Designing a minibinder for Erwinia maleylacetoacetate isomerase

The target is maleylacetoacetate isomerase from Erwinia: MKLYSFHLSSASIRIRLSLEYKKLDYKLIEVDLSKGAHQTGGYHELNPQKLVPTLVDGDVTLTQSIAIIEYLEEKYPDRYPLIPESPEDRARVRSICQFIASEMQPLTNARVRLYMTSHHVTPQDIHAWCVHWIRSGLEILEAILVNESKKGRYCYGDKPTIADVFLASQLFLARRFISDFNHYPRIMYLDNIISQVPGFKKVLEQSYLGV

The starting binder is: GGEEMTEEKVEKDAKKYFPLDELPYLNRILYWLVKQYKEEVAEGGDGEEVFRELRKKARKAFRRKLKRSGLDVEEFMKKFNNLLDFVYEKYVLQ

Folding the sequences together gives this model.
Amino acid sequence: MKLYSFHLSSASIRIRLSLEYKKLDYKLIEVDLSKGAHQTGGYHELNPQKLVPTLVDGDVTLTQSIAIIEYLEEKYPDRYPLIPESPEDRARVRSICQFIASEMQPLTNARVRLYMTSHHVTPQDIHAWCVHWIRSGLEILEAILVNESKKGRYCYGDKPTIADVFLASQLFLARRFISDFNHYPRIMYLDNIISQVPGFKKVLEQSYLGV
Amino acid sequence: GGEEMTEEKVEKDAKKYFPLDELPYLNRILYWLVKQYKEEVAEGGDGEEVFRELRKKARKAFRRKLKRSGLDVEEFMKKFNNLLDFVYEKYVLQ
Repeated sequence: MKLYSFHLSSASIRIRLSLEYKKLDYKLIEVDLSKGAHQTGGYHELNPQKLVPTLVDGDVTLTQSIAIIEYLEEKYPDRYPLIPESPEDRARVRSICQFIASEMQPLTNARVRLYMTSHHVTPQDIHAWCVHWIRSGLEILEAILVNESKKGRYCYGDKPTIADVFLASQLFLARRFISDFNHYPRIMYLDNIISQVPGFKKVLEQSYLGV
Repeated sequence: GGEEMTEEKVEKDAKKYFPLDELPYLNRILYWLVKQYKEEVAEGGDGEEVFRELRKKARKAFRRKLKRSGLDVEEFMKKFNNLLDFVYEKYVLQ
């Protein structure tokens, strides 16, 4: 199993967190997106979206972090699940993940910021754009997590789920642009708990230290 | 020393040395350093020993980032060391 990843990509961190938590063996292949046109090898042939992550498992090549994690849950159904079994629990966990994946992360991606630069948006205005959408998204996410009827030690219940994986990777992204999180007490509580989970701790340390 | 180390306080201190909006990876390194310090001390670690080891990792990470950025490595490492000395004196040293 191979994971094509960029150490600064929050979407790649989602898969690294999931693979380490599930104790699955894989080869990590770094793809430096900051040097895209200068990268050797045929990565663009593996992933026409030109995004990370890409998972290669035997003859299967997968993109999109939610789809990759669901594949891992179904293919390797061991005792380290990250997705609940009941339809109601699964739907609530996926809803949290989809808010992050669809409504938060894309607005601040490098490709959006580069497009703004190419249209003569100043660095200051690009930064303000990112800060606005990160803070707006975190405010909504805080309310979602506080109002979750099955909130517990983690985002959903008392065991880690993909909601915790998505939250942790989104906070890594957010810390590129903001440093004050005092307005999000539930998120900050979860950040402290999630960062101590075996498997998650290793990946988060590597990510924050840029390795 | 003896003041409580928090992410917000260290970020405020760091602004005396760096324009943080120009060094986005510095925020991540400082967050990690403060968080790990608090966790290891809460688990019974000696504050000075804990900070000394975390300082090594933080300096290595920041130096690596400076080399990739094309900034003056020695100039910025000097500022970072001065910041880390200030953080040590304010929050770690008894």

Every structure and binding outcome here is a computed prediction, not a measurement.

1. Does the Asn27Asp mutant bind less or more avidly than the starting binder, our incumbent? Prediction: far less avidly. Asn27, on the binder's second helix, only grazes target Arg175, Arg176 and Ser179. An acid might seem well suited to those arginines, yet the mutant has no reliable bound structure, so its contacts cannot explain the loss. Asn27 stays.

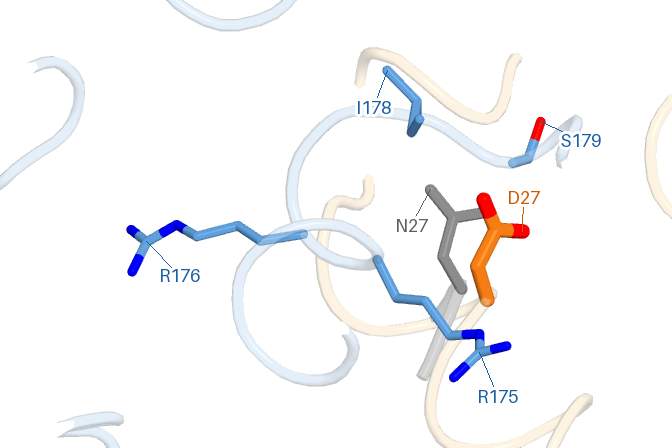
Asn27Asp, with the old side chain gray, the new one orange, and target Arg175, Arg176, Ile178 and Ser179 blue. Throughout, dashed lines are the polar contacts of just the one model drawn; the text follows the consensus of the predictions, so the two can differ.

2. What would you expect from Arg64Ser? Prediction: roughly unchanged binding. Arg64, on the binder's third helix, brushes target Leu209, Gly210 and Val211. The short serine makes no lasting contact, while binder Lys65 gains a hydrogen bond to target His7. Little seems to depend on this arginine, and the incumbent stands.

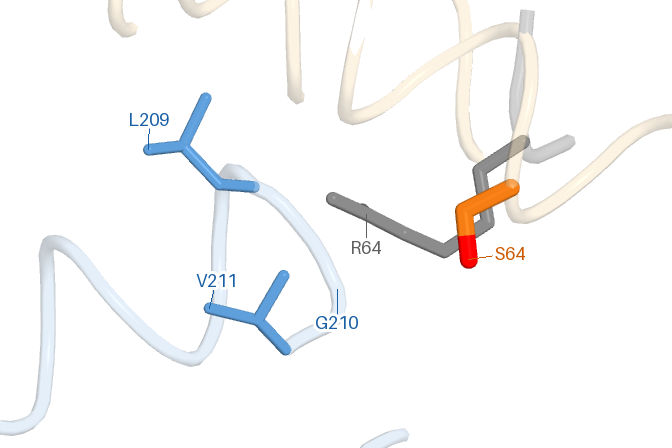
Arg64Ser beside target Leu209, Gly210 and Val211.

3. What is your verdict on Arg68Leu: tighter, looser or the same? Prediction: looser. One turn further along, binder Arg68 lightly touches target His7 and Gly210, whereas leucine holds neither. Binder Lys65 picks up both partners, apparently without making good the loss. A long polar side chain may suit this spot, and Arg68 stays.

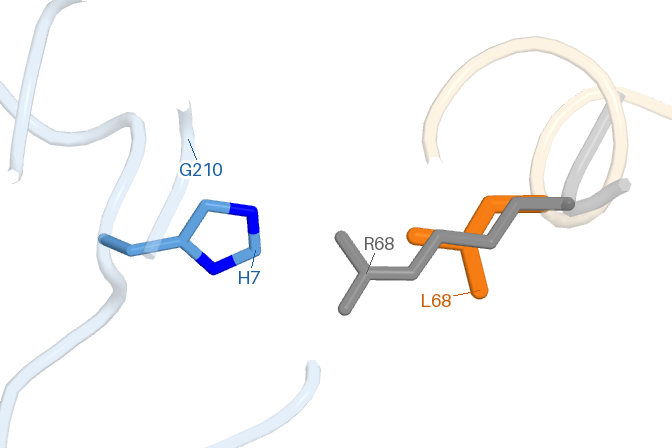
Arg68Leu beside target His7 and Gly210.

4. Does Glu39Leu raise binding? Prediction: it doesn't; binding is flat. Glutamate and leucine both rest against target Gln196 from the second helix, which suggests that the charge matters little here. The incumbent stands.

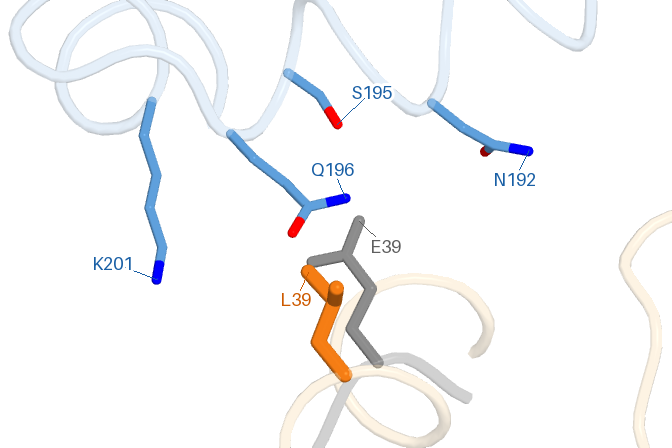
Glu39Leu with target Asn192, Ser195, Gln196 and Lys201.

5. Does Arg64Leu bind less or more avidly than the incumbent? Prediction: about equally avidly. Of the arginine's faint contacts with the end of the target chain, leucine keeps only the one with Gly210. As with serine, removing the charge seems to cost little, but the mutation is not adopted.

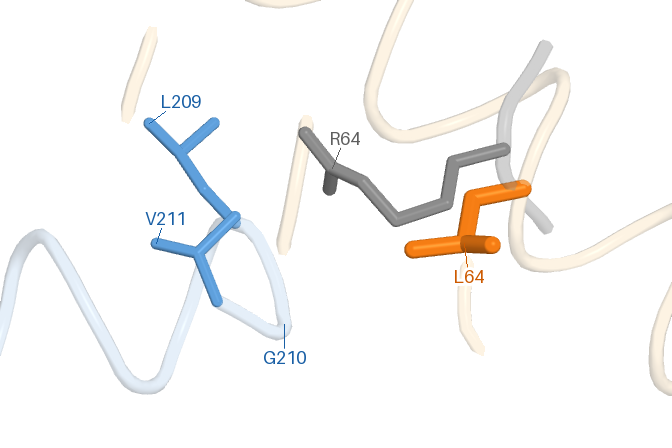
Arg64Leu beside target Leu209, Gly210 and Val211.

6. What would you expect from Arg28Lys+Lys35Arg+Arg64Met+Arg68Lys? Prediction: much weaker binding, likely. In the incumbent, Arg28 hydrogen-bonds to the backbone of target Phe172 and nestles among that residue, Arg175, Arg176 and Tyr208. Binder Lys35 bonds to target Asn192 and Ser195, while binder Arg64 and Arg68 are peripheral. Although most of these swaps preserve charge, the mutant cannot be placed on the target with confidence. No single mutation can be blamed, and all are discarded.

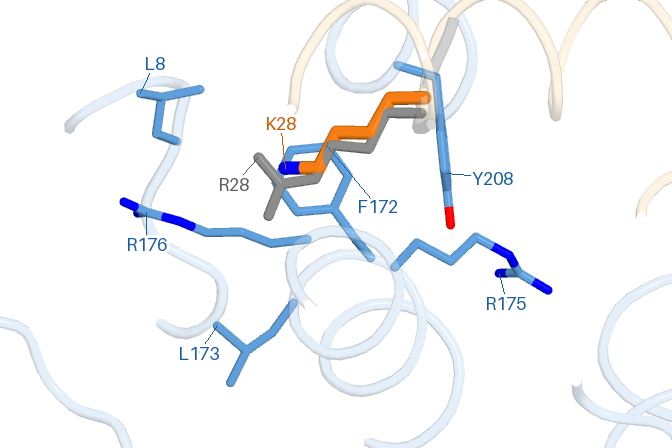
Arg28Lys among target Leu8, Phe172, Arg175, Arg176 and Tyr208.

7. Is binding tighter, looser or the same with Pro24Gln? Prediction: much tighter. Proline, early in the second helix, lies against target Arg176 but has no polar side chain to offer. Glutamine keeps that contact and adds a hydrogen bond. Binder Asn27 now bonds to the backbone of the same arginine, and binder Arg68 meets target His7 and bonds to the Gly210 backbone, though binder Lys35 loses its bond to target Ser195. The gain plausibly reflects both the new amide and a better-seated binder. This mutant becomes the incumbent.

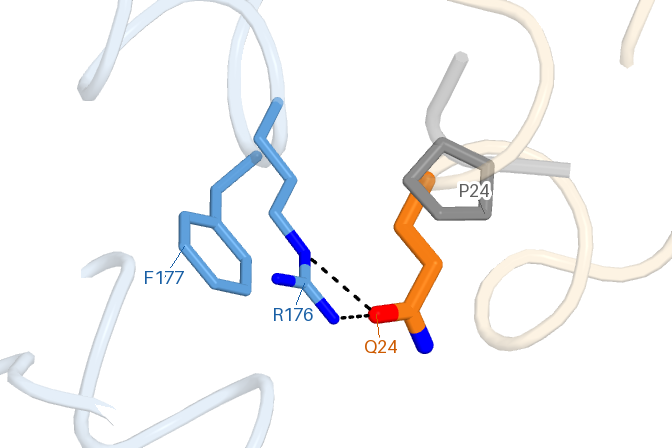
Pro24Gln beside target Arg176 and Phe177.

8. Does Asn27Glu+Arg28Phe+Ala61His+Lys67Leu raise binding? Prediction: it doesn't; it lowers it sharply. Binder Glu27 and Phe28 still touch the target, but the hydrogen bonds to its backbone at Arg176 and Phe172 are gone. Binder His61 meets target Leu209 as alanine did, and position 67 stays out of contact. Among other changes, binder Tyr31 loses its bond to target Asp191, and binder Lys57 gains a salt bridge with target Glu205. The lost backbone bonds are plausible causes, though not isolated here. The incumbent stands.

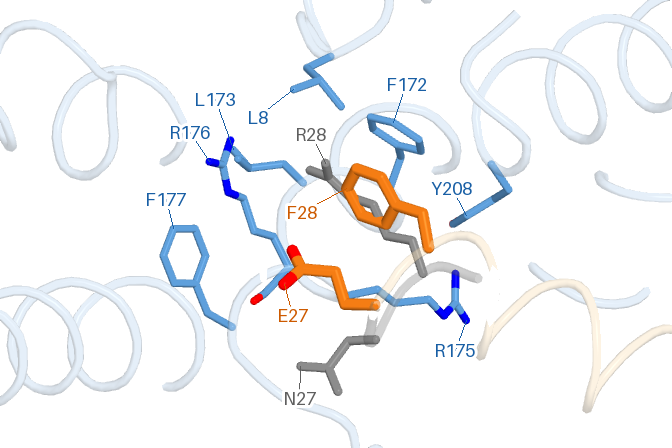
Asn27Glu+Arg28Phe among target Leu8, Phe172, Arg175, Arg176 and Tyr208.

9. Does Asn27Leu bind less or more avidly than the incumbent? Prediction: far less avidly. Leucine is similar in size to asparagine, but its side chain cannot hydrogen-bond to the backbone of target Arg176, and it merely skims Arg175. Binder Trp32 also loses its bond to target Glu205, and binder Arg68 lets go of target His7 and Gly210. Taken with the aspartate result, this suggests that the amide itself matters. Asn27 stays.

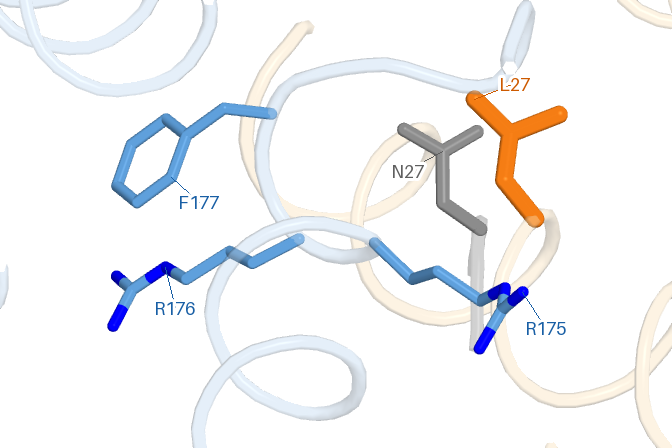
Asn27Leu beside target Arg175, Arg176 and Phe177.

10. What would you expect from Glu8Ala? Prediction: roughly unchanged binding. Glu8, on the binder's first helix, sits near the like charge of target Asp180. Alanine removes that pairing without making a firm contact of its own, and binder Lys35 regains its bond to target Ser195. Any repulsion is probably mild. The incumbent stands.

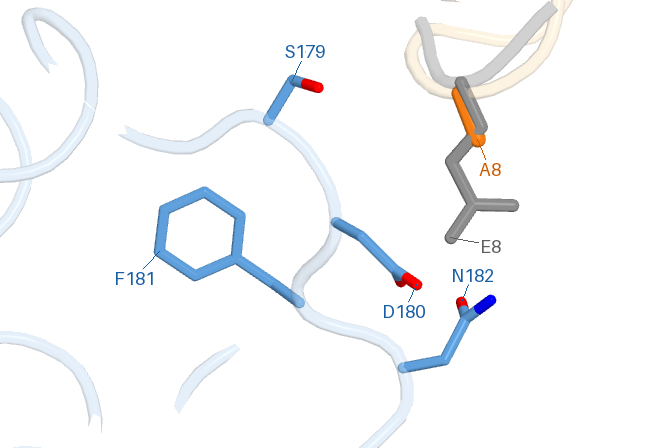
Glu8Ala with target Ser179, Asp180, Phe181 and Asn182.

11. What is your verdict on Tyr31Asp+Trp32Tyr+Glu39Thr+Arg64His? Prediction: much looser binding. The incumbent's Tyr31 lies against target Arg175 and Tyr208 and bonds to Asp191, while its Trp32 covers target Glu205, Tyr208 and Leu209. Its Glu39 and Arg64 bond to target Gln196 and the Leu209 backbone, respectively. The mutant yields no trustworthy complex. Disturbing the aromatic pair and putting an acid near target Asp191 may be responsible, but the effects cannot be separated. Nothing is kept.

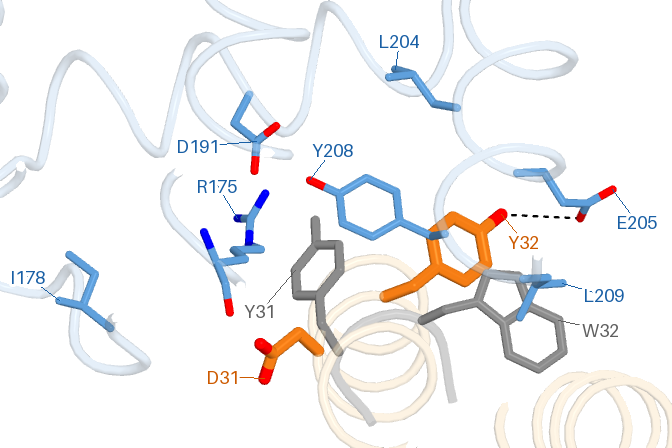
Tyr31Asp+Trp32Tyr among target Arg175, Asp191, Glu205, Tyr208 and Leu209.

12. Does Glu8Ala+Asp21Tyr+Arg28Gln+Glu75Asp raise binding? Prediction: it does. Where binder Asp21 had no stable contact, Tyr21 lays its broad side chain against target Pro123, Gln124 and His127. Binder Gln28 keeps the arginine's neighbours and its bond to the backbone of target Phe172, without bringing a positive charge close to target Arg175 and Arg176. Binder Gln24 now leans on target Phe177, and binder Glu39 loses its bond to target Gln196. Glu8Ala alone was neutral and position 75, on the fourth helix, stays out of contact, so positions 21 and 28 are the likelier contributors, though neither is isolated. All four mutations pass into the new incumbent.

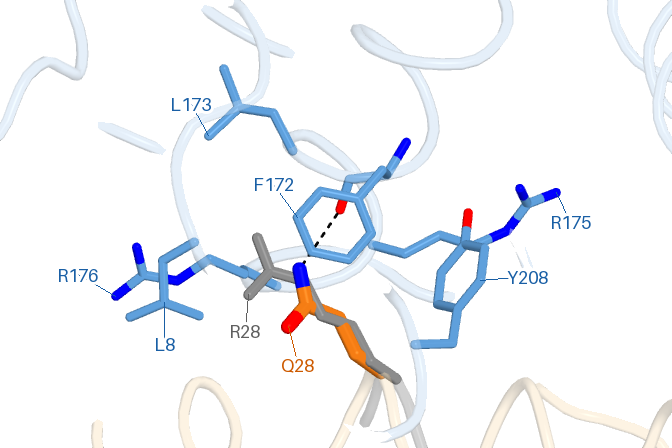
Arg28Gln among target Leu8, Phe172, Arg175, Arg176 and Tyr208.

13. Does Glu7Val bind less or more avidly than the incumbent? Prediction: about equally avidly. Acidic or hydrophobic, this first-helix side chain only grazes target Ser179, so it probably contributes little either way. Glu7 stays.

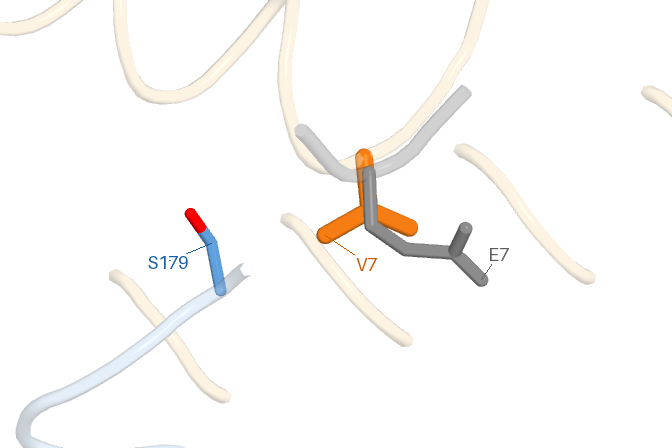
Glu7Val beside target Ser179.

14. What would you expect from Glu7Thr+Leu23Tyr+Gln24Ile+Asn27Tyr? Prediction: weaker binding, likely. Binder positions 7 and 23 make faint contact at most, before or after. Ile24 and Tyr27 give up the hydrogen bonds to target Arg176, with the tyrosine settling against target Ile178 and Ser179. The binder shifts, and although its Glu22 and Tyr25 gain contacts, its Tyr21 leaves target Pro123 and Gln124. Losing the amides is a reasonable but unproven explanation. The incumbent stands.

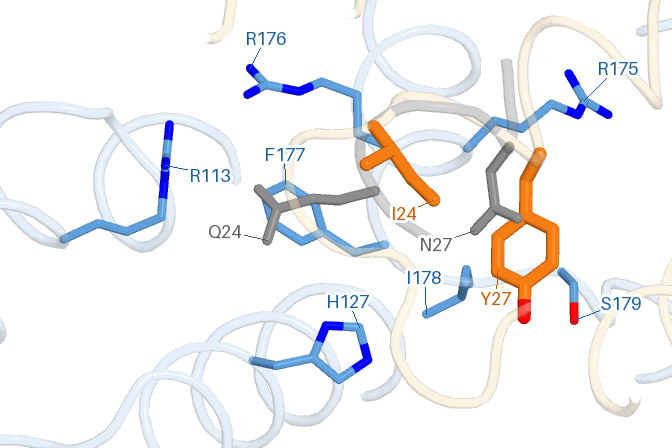
Gln24Ile+Asn27Tyr with target Arg176, Phe177, Ile178 and Ser179.

15. Is binding tighter, looser or the same with Ala8Ser? Prediction: much looser. Alanine only brushes target Ser179, and serine makes no lasting contact, so the local contacts do not explain so large a loss. The binder shifts, and its Tyr21 again leaves target Pro123 and Gln124. One possibility is that serine supports the first helix less well than either alanine or glutamate. Ala8 stays.

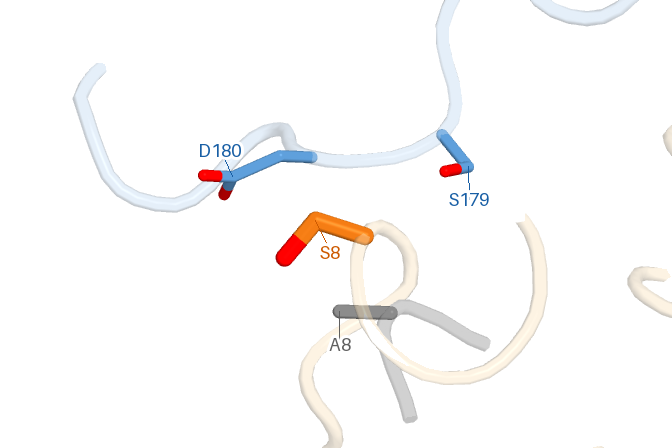
Ala8Ser beside target Ser179 and Asp180.

16. Does Tyr31Val raise binding? Prediction: it doesn't; it lowers it greatly. Valine still touches target Arg175 and Tyr208, but a small branched side chain probably covers them less well than an aromatic ring. Binder Lys35 gains a salt bridge with target Asp191 while approaching the like charge of target Arg175, which itself pairs with binder Glu7. These new bridges apparently cannot replace the ring, and Tyr31 stays.

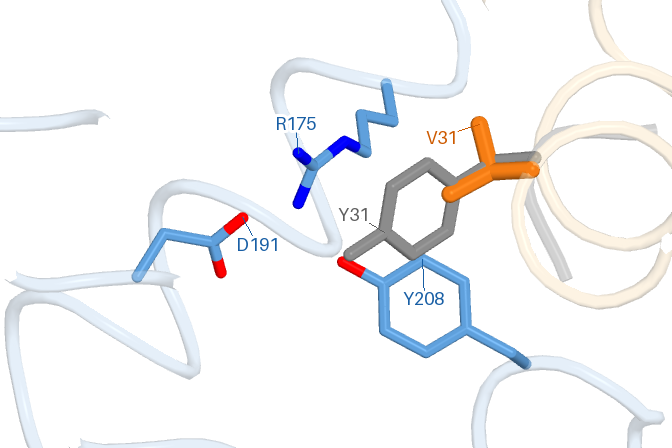
Tyr31Val beside target Arg175, Asp191 and Tyr208.

The best design overall is mutant 12, which carries Glu8Ala+Asp21Tyr+Pro24Gln+Arg28Gln+Glu75Asp and is predicted to bind far better than the starting binder, with a confidently modelled interface: GGEEMTEAKVEKDAKKYFPLYELQYLNQILYWLVKQYKEEVAEGGDGEEVFRELRKKARKAFRRKLKRSGLDVEDFMKKFNNLLDFVYEKYVLQ

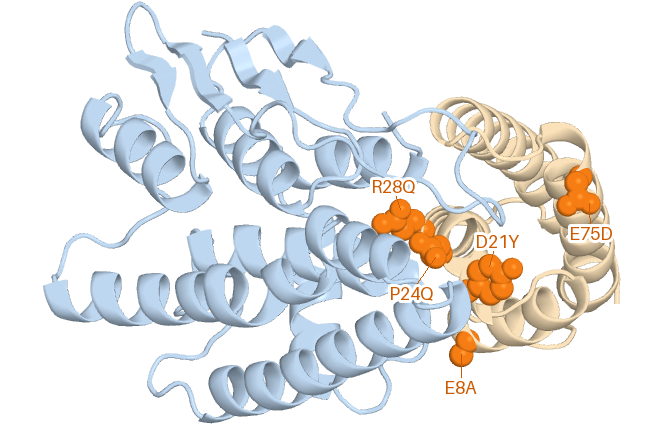
The whole final complex, with the target pale blue, the binder pale orange and the side chains that differ from the start as orange spheres.

What, then, does this target want from a binder? The predictions favor a second helix that presents neutral amides to the target stretch from Phe172 to Phe177. Binder Gln24 hydrogen-bonds to target Arg176, while binder Asn27 and Gln28 bond to the target backbone at Arg176 and Phe172. Single mutations support the choices at 24 and 27, whereas Gln28 is tested only in combination.

They also favor aromatic side chains on either side of these amides: binder Tyr31 against target Arg175 and Tyr208 and, less directly supported, binder Trp32 against target Tyr208 and Leu209 and binder Tyr21 against target Pro123, Gln124 and His127. At the edge, they favor keeping binder Arg68 near target His7 and Gly210. Binder positions 7, 39 and 64 tolerate the single changes tried.

The predictions count against aspartate or leucine at binder position 27, valine at 31, leucine at 68 and serine at 8. They also warn against assuming that a residue with little target contact is free to change.